# Fitting a nanobody to a phage tail assembly chaperone

This site poses a problem of mixed chemistry: its helices and loops set hydrophobic side chains among acids, bases and hydroxyls, and a binder must cover the former without stranding the latter. The target is a phage tail assembly chaperone from Hydrogenophaga sp.

Target sequence: MFNLTPSPTFRAQVPLSVPGSAKPLEVVFVFRHKTRSAMEKWLTRFVSGPSAEVLGEVIEGWELKRDGEAVEYSHTALAELCESYTPAMGEISDAYILEITRAKRKN

Starting nanobody: QVQLQESGGGLVQAGGSLRLSCAVSGISVDEANMYWYRQAPGKQRELVAIIIGEDEGFYADSAKGRFTISRDNTKNTVYLQMDNLKPEDTAVYYCNANTRRGSYWGQGTQVTVSS

Predicted starting complex, target first:
Amino acid sequence: MFNLTPSPTFRAQVPLSVPGSAKPLEVVFVFRHKTRSAMEKWLTRFVSGPSAEVLGEVIEGWELKRDGEAVEYSHTALAELCESYTPAMGEISDAYILEITRAKRKN
Amino acid sequence: QVQLQESGGGLVQAGGSLRLSCAVSGISVDEANMYWYRQAPGKQRELVAIIIGEDEGFYADSAKGRFTISRDNTKNTVYLQMDNLKPEDTAVYYCNANTRRGSYWGQGTQVTVSS
Repeated sequence: MFNLTPSPTFRAQVPLSVPGSAKPLEVVFVFRHKTRSAMEKWLTRFVSGPSAEVLGEVIEGWELKRDGEAVEYSHTALAELCESYTPAMGEISDAYILEITRAKRKN
Repeated sequence: QVQLQESGGGLVQAGGSLRLSCAVSGISVDEANMYWYRQAPGKQRELVAIIIGEDEGFYADSAKGRFTISRDNTKNTVYLQMDNLKPEDTAVYYCNANTRRGSYWGQGTQVTVSS
């Protein structure tokens, strides 16, 4: 395992909508894996009142670039992204929820 | 090919109940995370409920204790039972399926709650 943290993470592409573009920009996010019970607790809080702060609890990083240069992940940068691109919070959370629940995998 | 069709909206008095249905074709509802959203005139669309896994529903604060999301896999249909309706629940309600093939939306159904 090359990841040195004790908590597992996974990478997923998130299609972010860009104003004026017919195609989304695919951005890799590094998400935090959660047990089913931890995911359900997080989901309860997120659906109750969606916010970039709660969304940030499941994000460890991203591979976002601006003008060819990497943008360092931070909770502040996430909040700026969600404020600047209104659909982004939903697009990121949908991607996370889809990956960690896998609607068909356990049922 | 994937289609979602909402129904069950209408005019209801405050304190009343409605049951919204979302009939799904082209995918199985157990292959999707199923969402209900609503949008009132002049407001942003807001998440109301999500159903994941077998039958676990998750709710916005505005819906908790009054709304119940459920599904019937044999009819490939998702429901939103809305009880104790209030005028602020007046909105167009949308069904959404989030899948590995994409995100799909219905056309919406109008719910109007009169005082």

All structures here, and the binding outcomes drawn from them, are computed rather than measured. Each variant is built on the incumbent, the best design so far, and its mutations carry forward only if it does better. Target residues are identified as such, and all others belong to the nanobody, numbered sequentially along its chain.

## 1. E56M

Note on E56M: predicted binding goes up. In CDR2, Glu56 forms a salt bridge with target Arg36 but sits near target Glu40. Methionine gives up the bridge and packs against that glutamate, so relief of charge repulsion may explain the gain. Met56 is kept.

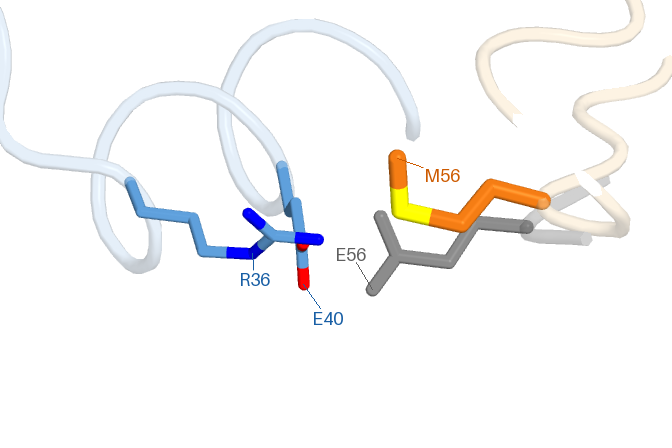
E56M beside target Arg36 and Glu40, with the old side chain gray, the new one orange and target residues blue. These views use one predicted model apiece and draw its polar contacts as dashes; the text counts only contacts that most of the models share.

## 2. N33T and R100Y

Modeling suggests that N33T with R100Y greatly loosens binding versus the incumbent. Asn33 in CDR1 hydrogen-bonds to target Thr101, while Arg100 in CDR3 pairs with target Glu99 and contacts target Leu98 and Arg102. The variant cannot be placed reliably, and neither mutation can be singled out.

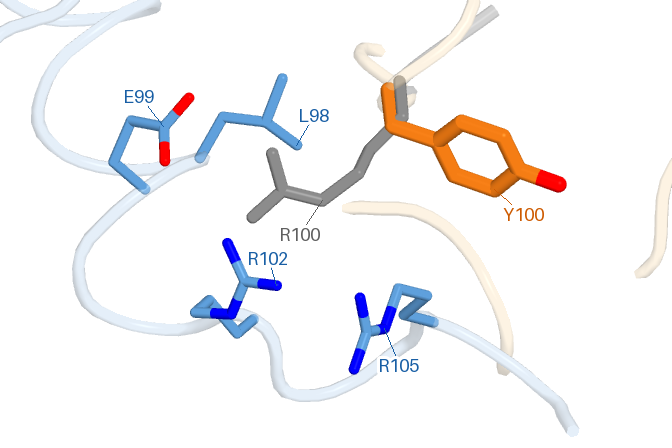
R100Y laid onto the incumbent's pose, near target Leu98, Glu99 and Arg102.

## 3. A32L and Y59K

Between the incumbent and the A32L/Y59K variant, the better predicted binder is the incumbent. CDR1 position 32 makes no lasting contact either way, and lysine loses the light touch of CDR2's Tyr59 on target Val47 and Ser48. The pose shifts, costing Met56 and Phe58 packing, which may explain the decline.

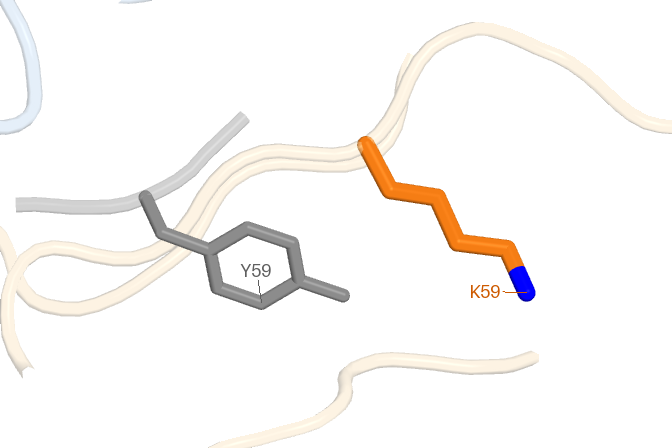
Y59K with the old binder laid onto the new pose, and no target residue close enough to draw.

## 4. Y35F and F58L

Note on Y35F with F58L: predicted binding drops sharply. CDR1's Tyr35 loses the hydroxyl that bonds to target Asp94. In CDR2, Phe58 spans target Glu40, Leu43, Thr44 and Val47, whereas leucine reaches only target Leu43. Either loss could matter.

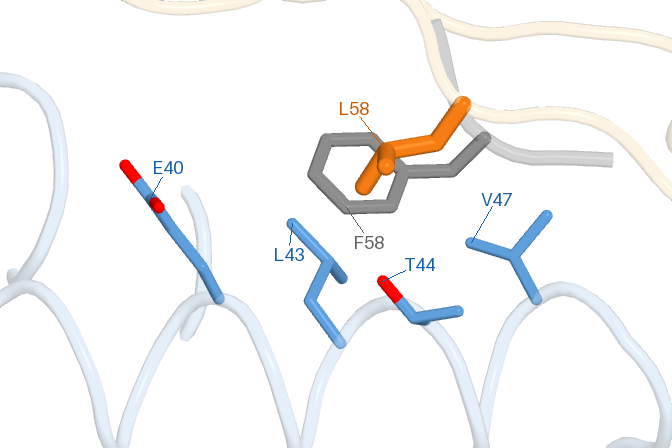
F58L with target Glu40, Leu43, Thr44 and Val47.

## 5. D30Y

The modeled complex suggests that D30Y leaves binding about the same. Asp30 in CDR1 has no stable partner, while tyrosine rests against target Arg105. The added contact brings no clear benefit, so Asp30 stays.

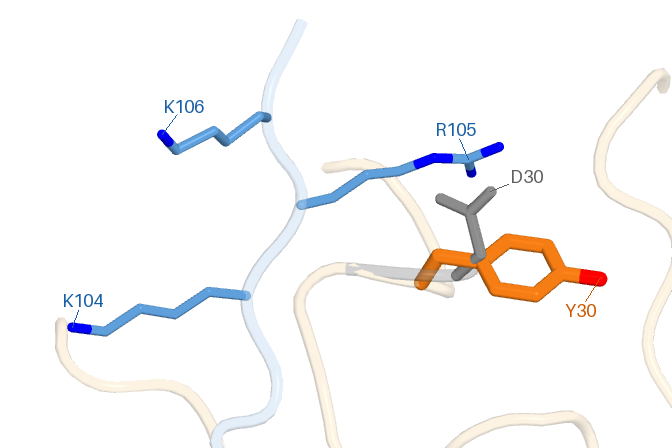
D30Y near target Lys104, Arg105 and Lys106.

## 6. N98Y

Of the incumbent and the N98Y variant, the incumbent is predicted to bind better. Asn98 in CDR3 packs against target Asp94 and hydrogen-bonds to its backbone. Tyrosine trades that bond for contact with target Leu98, and its ring may be too bulky here.

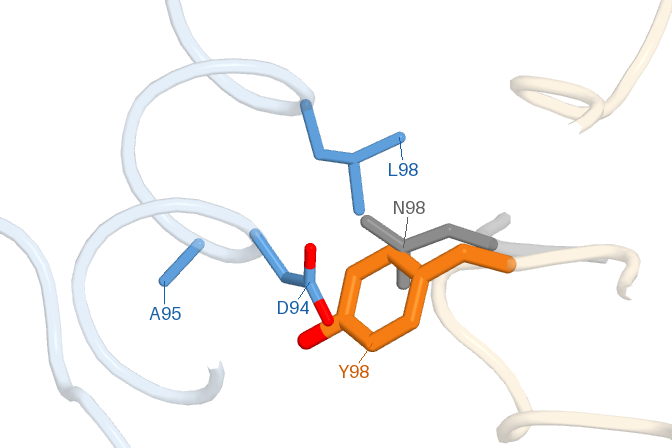
N98Y beside target Asp94, Ala95 and Leu98.

## 7. N33E

Note on N33E: computed binding falls steeply. The hydrogen bond to target Thr101 disappears, and the nanobody adopts a different pose with Glu33 near target Asp94. Both the lost bond and the repelling carboxylates plausibly contribute.

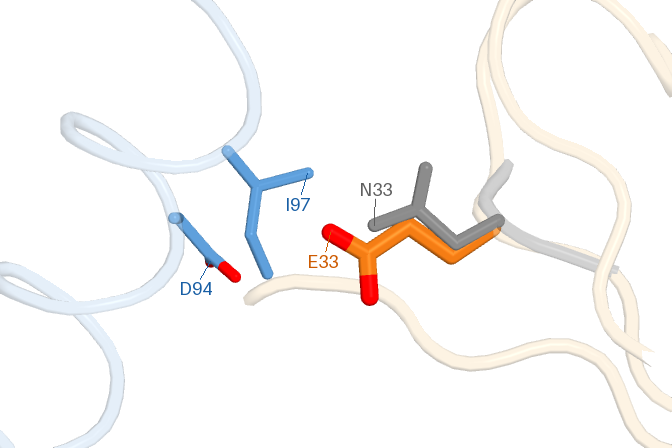
N33E with the old binder laid onto the new pose, near target Asp94 and Ile97.

## 8. I52K and Y59N

Modeling suggests that I52K with Y59N weakens binding greatly. In the incumbent's CDR2, Ile52 lies against target Leu43 and Thr101, while Tyr59 only grazes the surface. Burying a charge at position 52 could be costly, but no dependable pose emerges and the two effects cannot be separated.

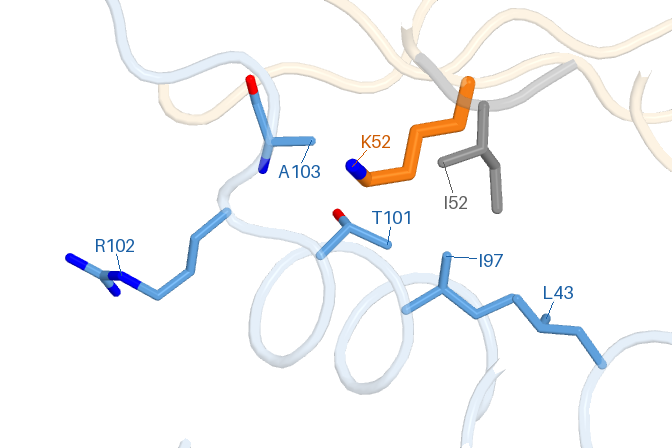
I52K laid onto the incumbent's pose, near target Leu43, Ile97 and Thr101.

## 9. Y35K

Between the incumbent and the Y35K variant, neither is the clearly better predicted binder. Lysine replaces the hydrogen bond to target Asp94 with a salt bridge, while Asn98 loses its backbone bond and Arg100 leaves target Arg102. These changes may offset one another. Tyr35 stays.

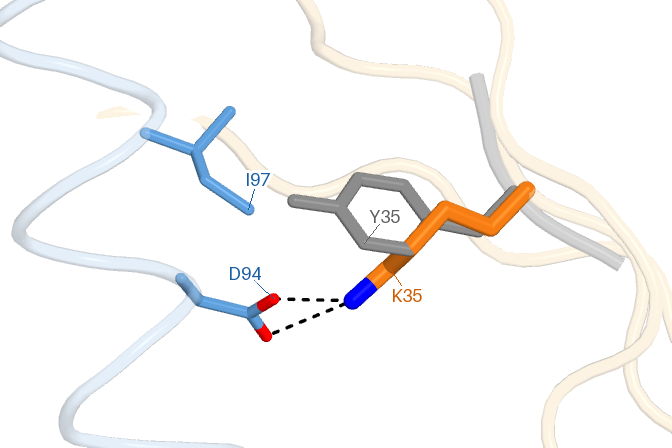
Y35K with target Asp94 and Ile97.

## 10. I52V

Note on I52V: predicted binding rises. Valine, one carbon smaller, keeps the packing against target Thr101 but no longer reaches target Leu43. Asn98 also loses its bond to the backbone of target Asp94. These losses do not explain the gain. Val52 joins Met56 in the incumbent.

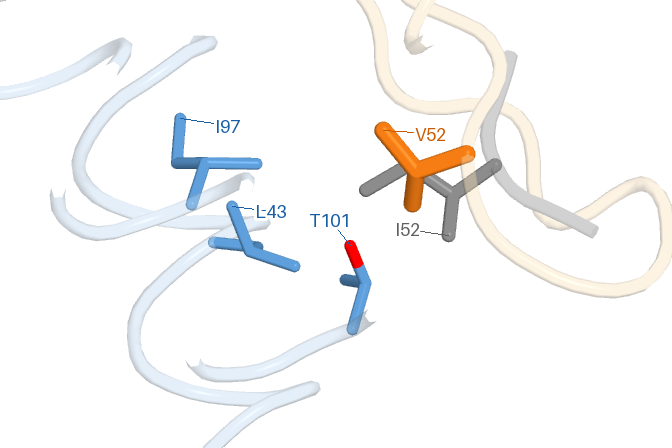
I52V among target Leu43, Ile97 and Thr101.

## 11. F58A

The modeled complex suggests that F58A loosens binding versus the new incumbent. Alanine still meets target Leu43 and Val47 but misses target Glu40 and Thr44. Asn33 and Val52 let go of target Thr101, with Asn33 turning to target Asp94, and framework Asp61 loses its backbone bond to target Ser48. The ring may help seat the whole interface.

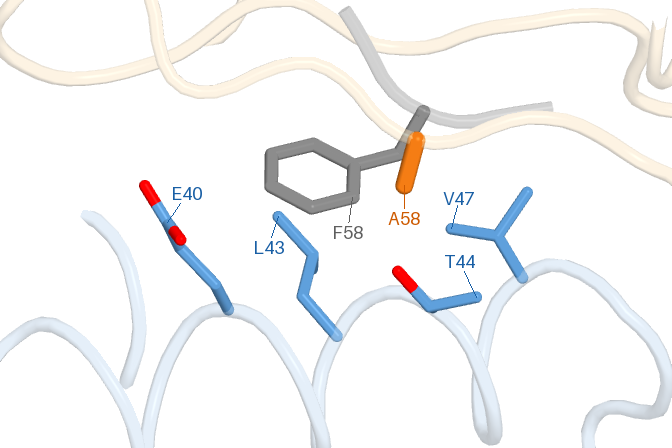
F58A with target Glu40, Leu43, Thr44 and Val47.

## 12. N33L

Of the incumbent and the N33L variant, the incumbent is by far the better predicted binder. Leucine settles against target Ile97 and Leu98 but cannot hydrogen-bond to target Thr101, and Tyr35 and Asn98 lose packing with target Asp94. Hydrophobic contact seems a poor substitute for the amide.

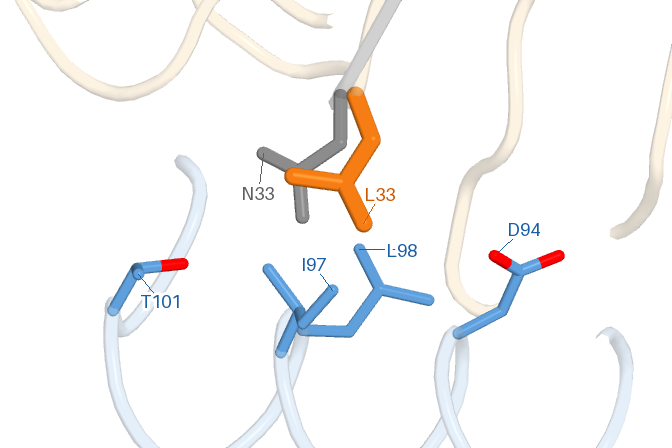
N33L among target Asp94, Ile97, Leu98 and Thr101.

## 13. Y35F

Note on Y35F alone: predicted binding goes down. Without its hydroxyl, the ring only brushes target Asp94. Since lysine is tolerated here in variant 9, the position appears to need a polar partner for that carboxylate more than an aromatic ring.

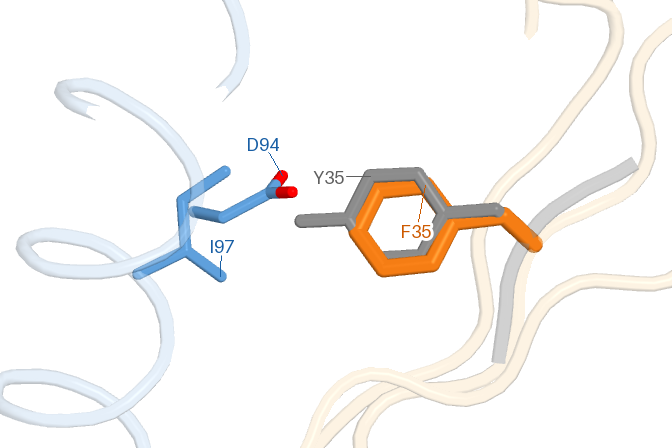
Y35F with target Asp94 and Ile97.

## 14. E54G and D55G

The modeled complex suggests that E54G with D55G loosens binding. Neither CDR2 position holds a persistent target contact before or after, so contacts offer no explanation. Two adjacent glycines might make the loop too flexible.

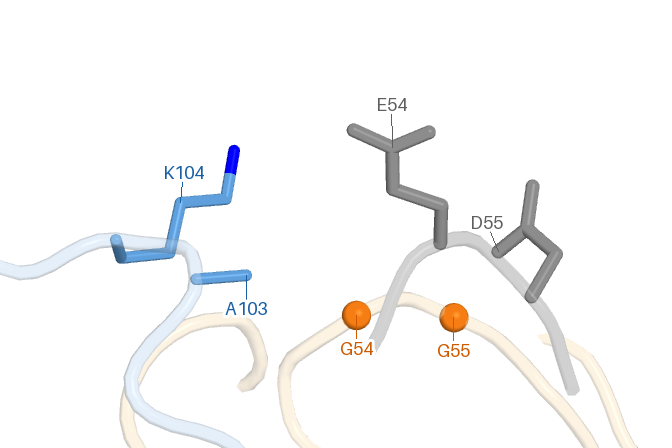
E54G and D55G near target Ala103 and Lys104.

## 15. E54D and M56A

Between the incumbent and the E54D/M56A variant, the prediction favors the incumbent. Position 54 remains without a steady partner, while alanine loses methionine's packing against target Glu40. That loss is a plausible cause, although M56A is not tested alone.

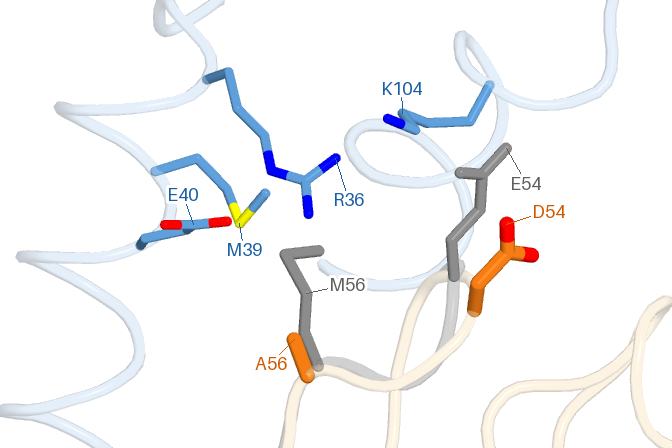
M56A and E54D with target Arg36, Met39, Glu40 and Lys104.

## 16. F58L

Note on F58L alone: predicted binding falls sharply. Leucine retains target Leu43, Thr44 and Val47, losing only target Glu40. A broad, flat ring probably fits this helix better than a branched chain, but the contacts do not explain why leucine costs more than alanine.

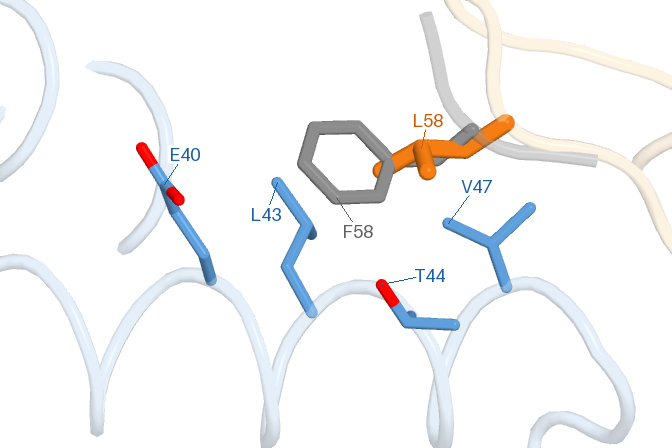
F58L beside target Glu40, Leu43, Thr44 and Val47.

## 17. G53R and Y59L

The modeled complex suggests that G53R with Y59L leaves binding essentially unchanged. Gly53 in CDR2 hardly reaches target Thr101, whereas arginine bonds to the backbone of target Leu98 and Thr101 and lies against target Arg102 and Ala103. Position 59 still skims the surface. The cost of immobilizing arginine, or of losing Tyr59, may cancel the new contacts. Neither mutation is kept.

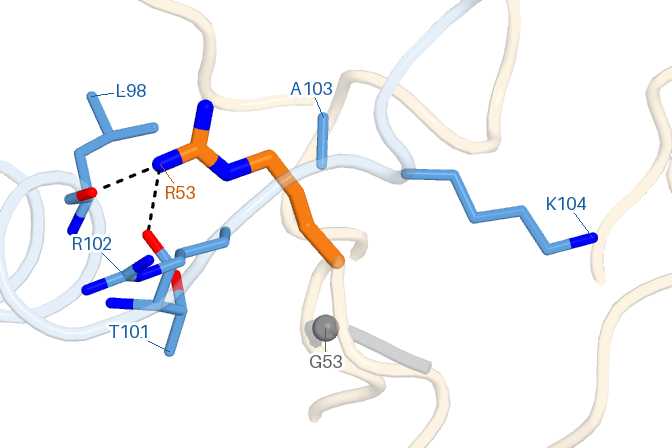
G53R with target Leu98, Thr101, Arg102 and Ala103.

## 18. G53P and N98V

Of the incumbent and the G53P/N98V variant, the better predicted binder is the variant. Proline packs against target Arg102 and Ala103, and neighboring Glu54 now contacts target Thr101 and Arg102, bonding to the latter's backbone. Val98 preserves packing with target Asp94, while Tyr35 keeps only its hydrogen bond there. Proline may stiffen CDR2 in a useful shape, but the credit belongs to the pair, and both are kept.

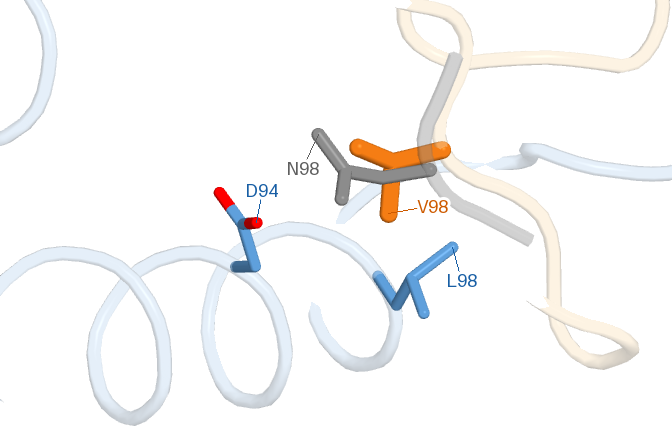
N98V beside target Asp94 and Leu98.

## What this target wants

The best design is variant 18, which carries I52V, G53P, E56M and N98V. It is predicted to bind far better than the starting nanobody, with a confidently modeled interface.

Final sequence: QVQLQESGGGLVQAGGSLRLSCAVSGISVDEANMYWYRQAPGKQRELVAIIVPEDMGFYADSAKGRFTISRDNTKNTVYLQMDNLKPEDTAVYYCNAVTRRGSYWGQGTQVTVSS

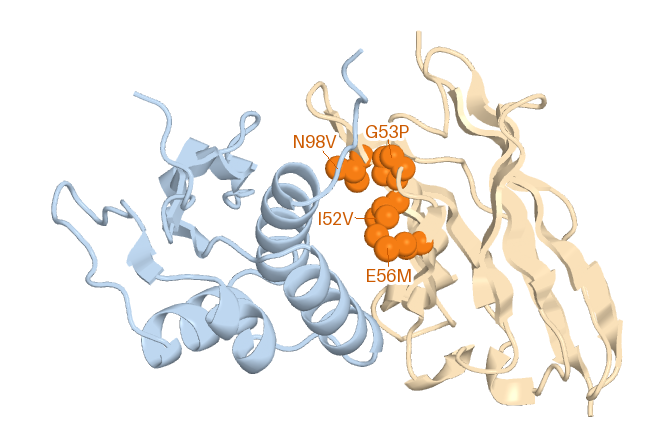
The final complex, with the target pale blue, the binder pale orange and side chains that differ from the start as orange spheres.

The predictions favor an aromatic anchor supported by specific polar contacts. Phe58 covers the target helix from Glu40 to Val47, Asn33 offers a neutral amide to target Thr101, and position 35 supplies a hydrogen-bond donor or positive charge to target Asp94. Leu47 and Ile50 against target Val47, and Asp61 and Lys64 bonded to target Ser48, complete the interface but are untested.

Around these, the predictions favor uncharged methionine at 56 beside target Glu40, compact valine at 52 against target Thr101, and Pro53 together with Val98. They disfavor leucine or alanine at 58, an acid or leucine at 33, phenylalanine at 35, tyrosine at 98 and paired glycines at 54 and 55. Extra contacts alone do not reliably improve predicted binding, especially when they replace a well-placed hydrogen bond.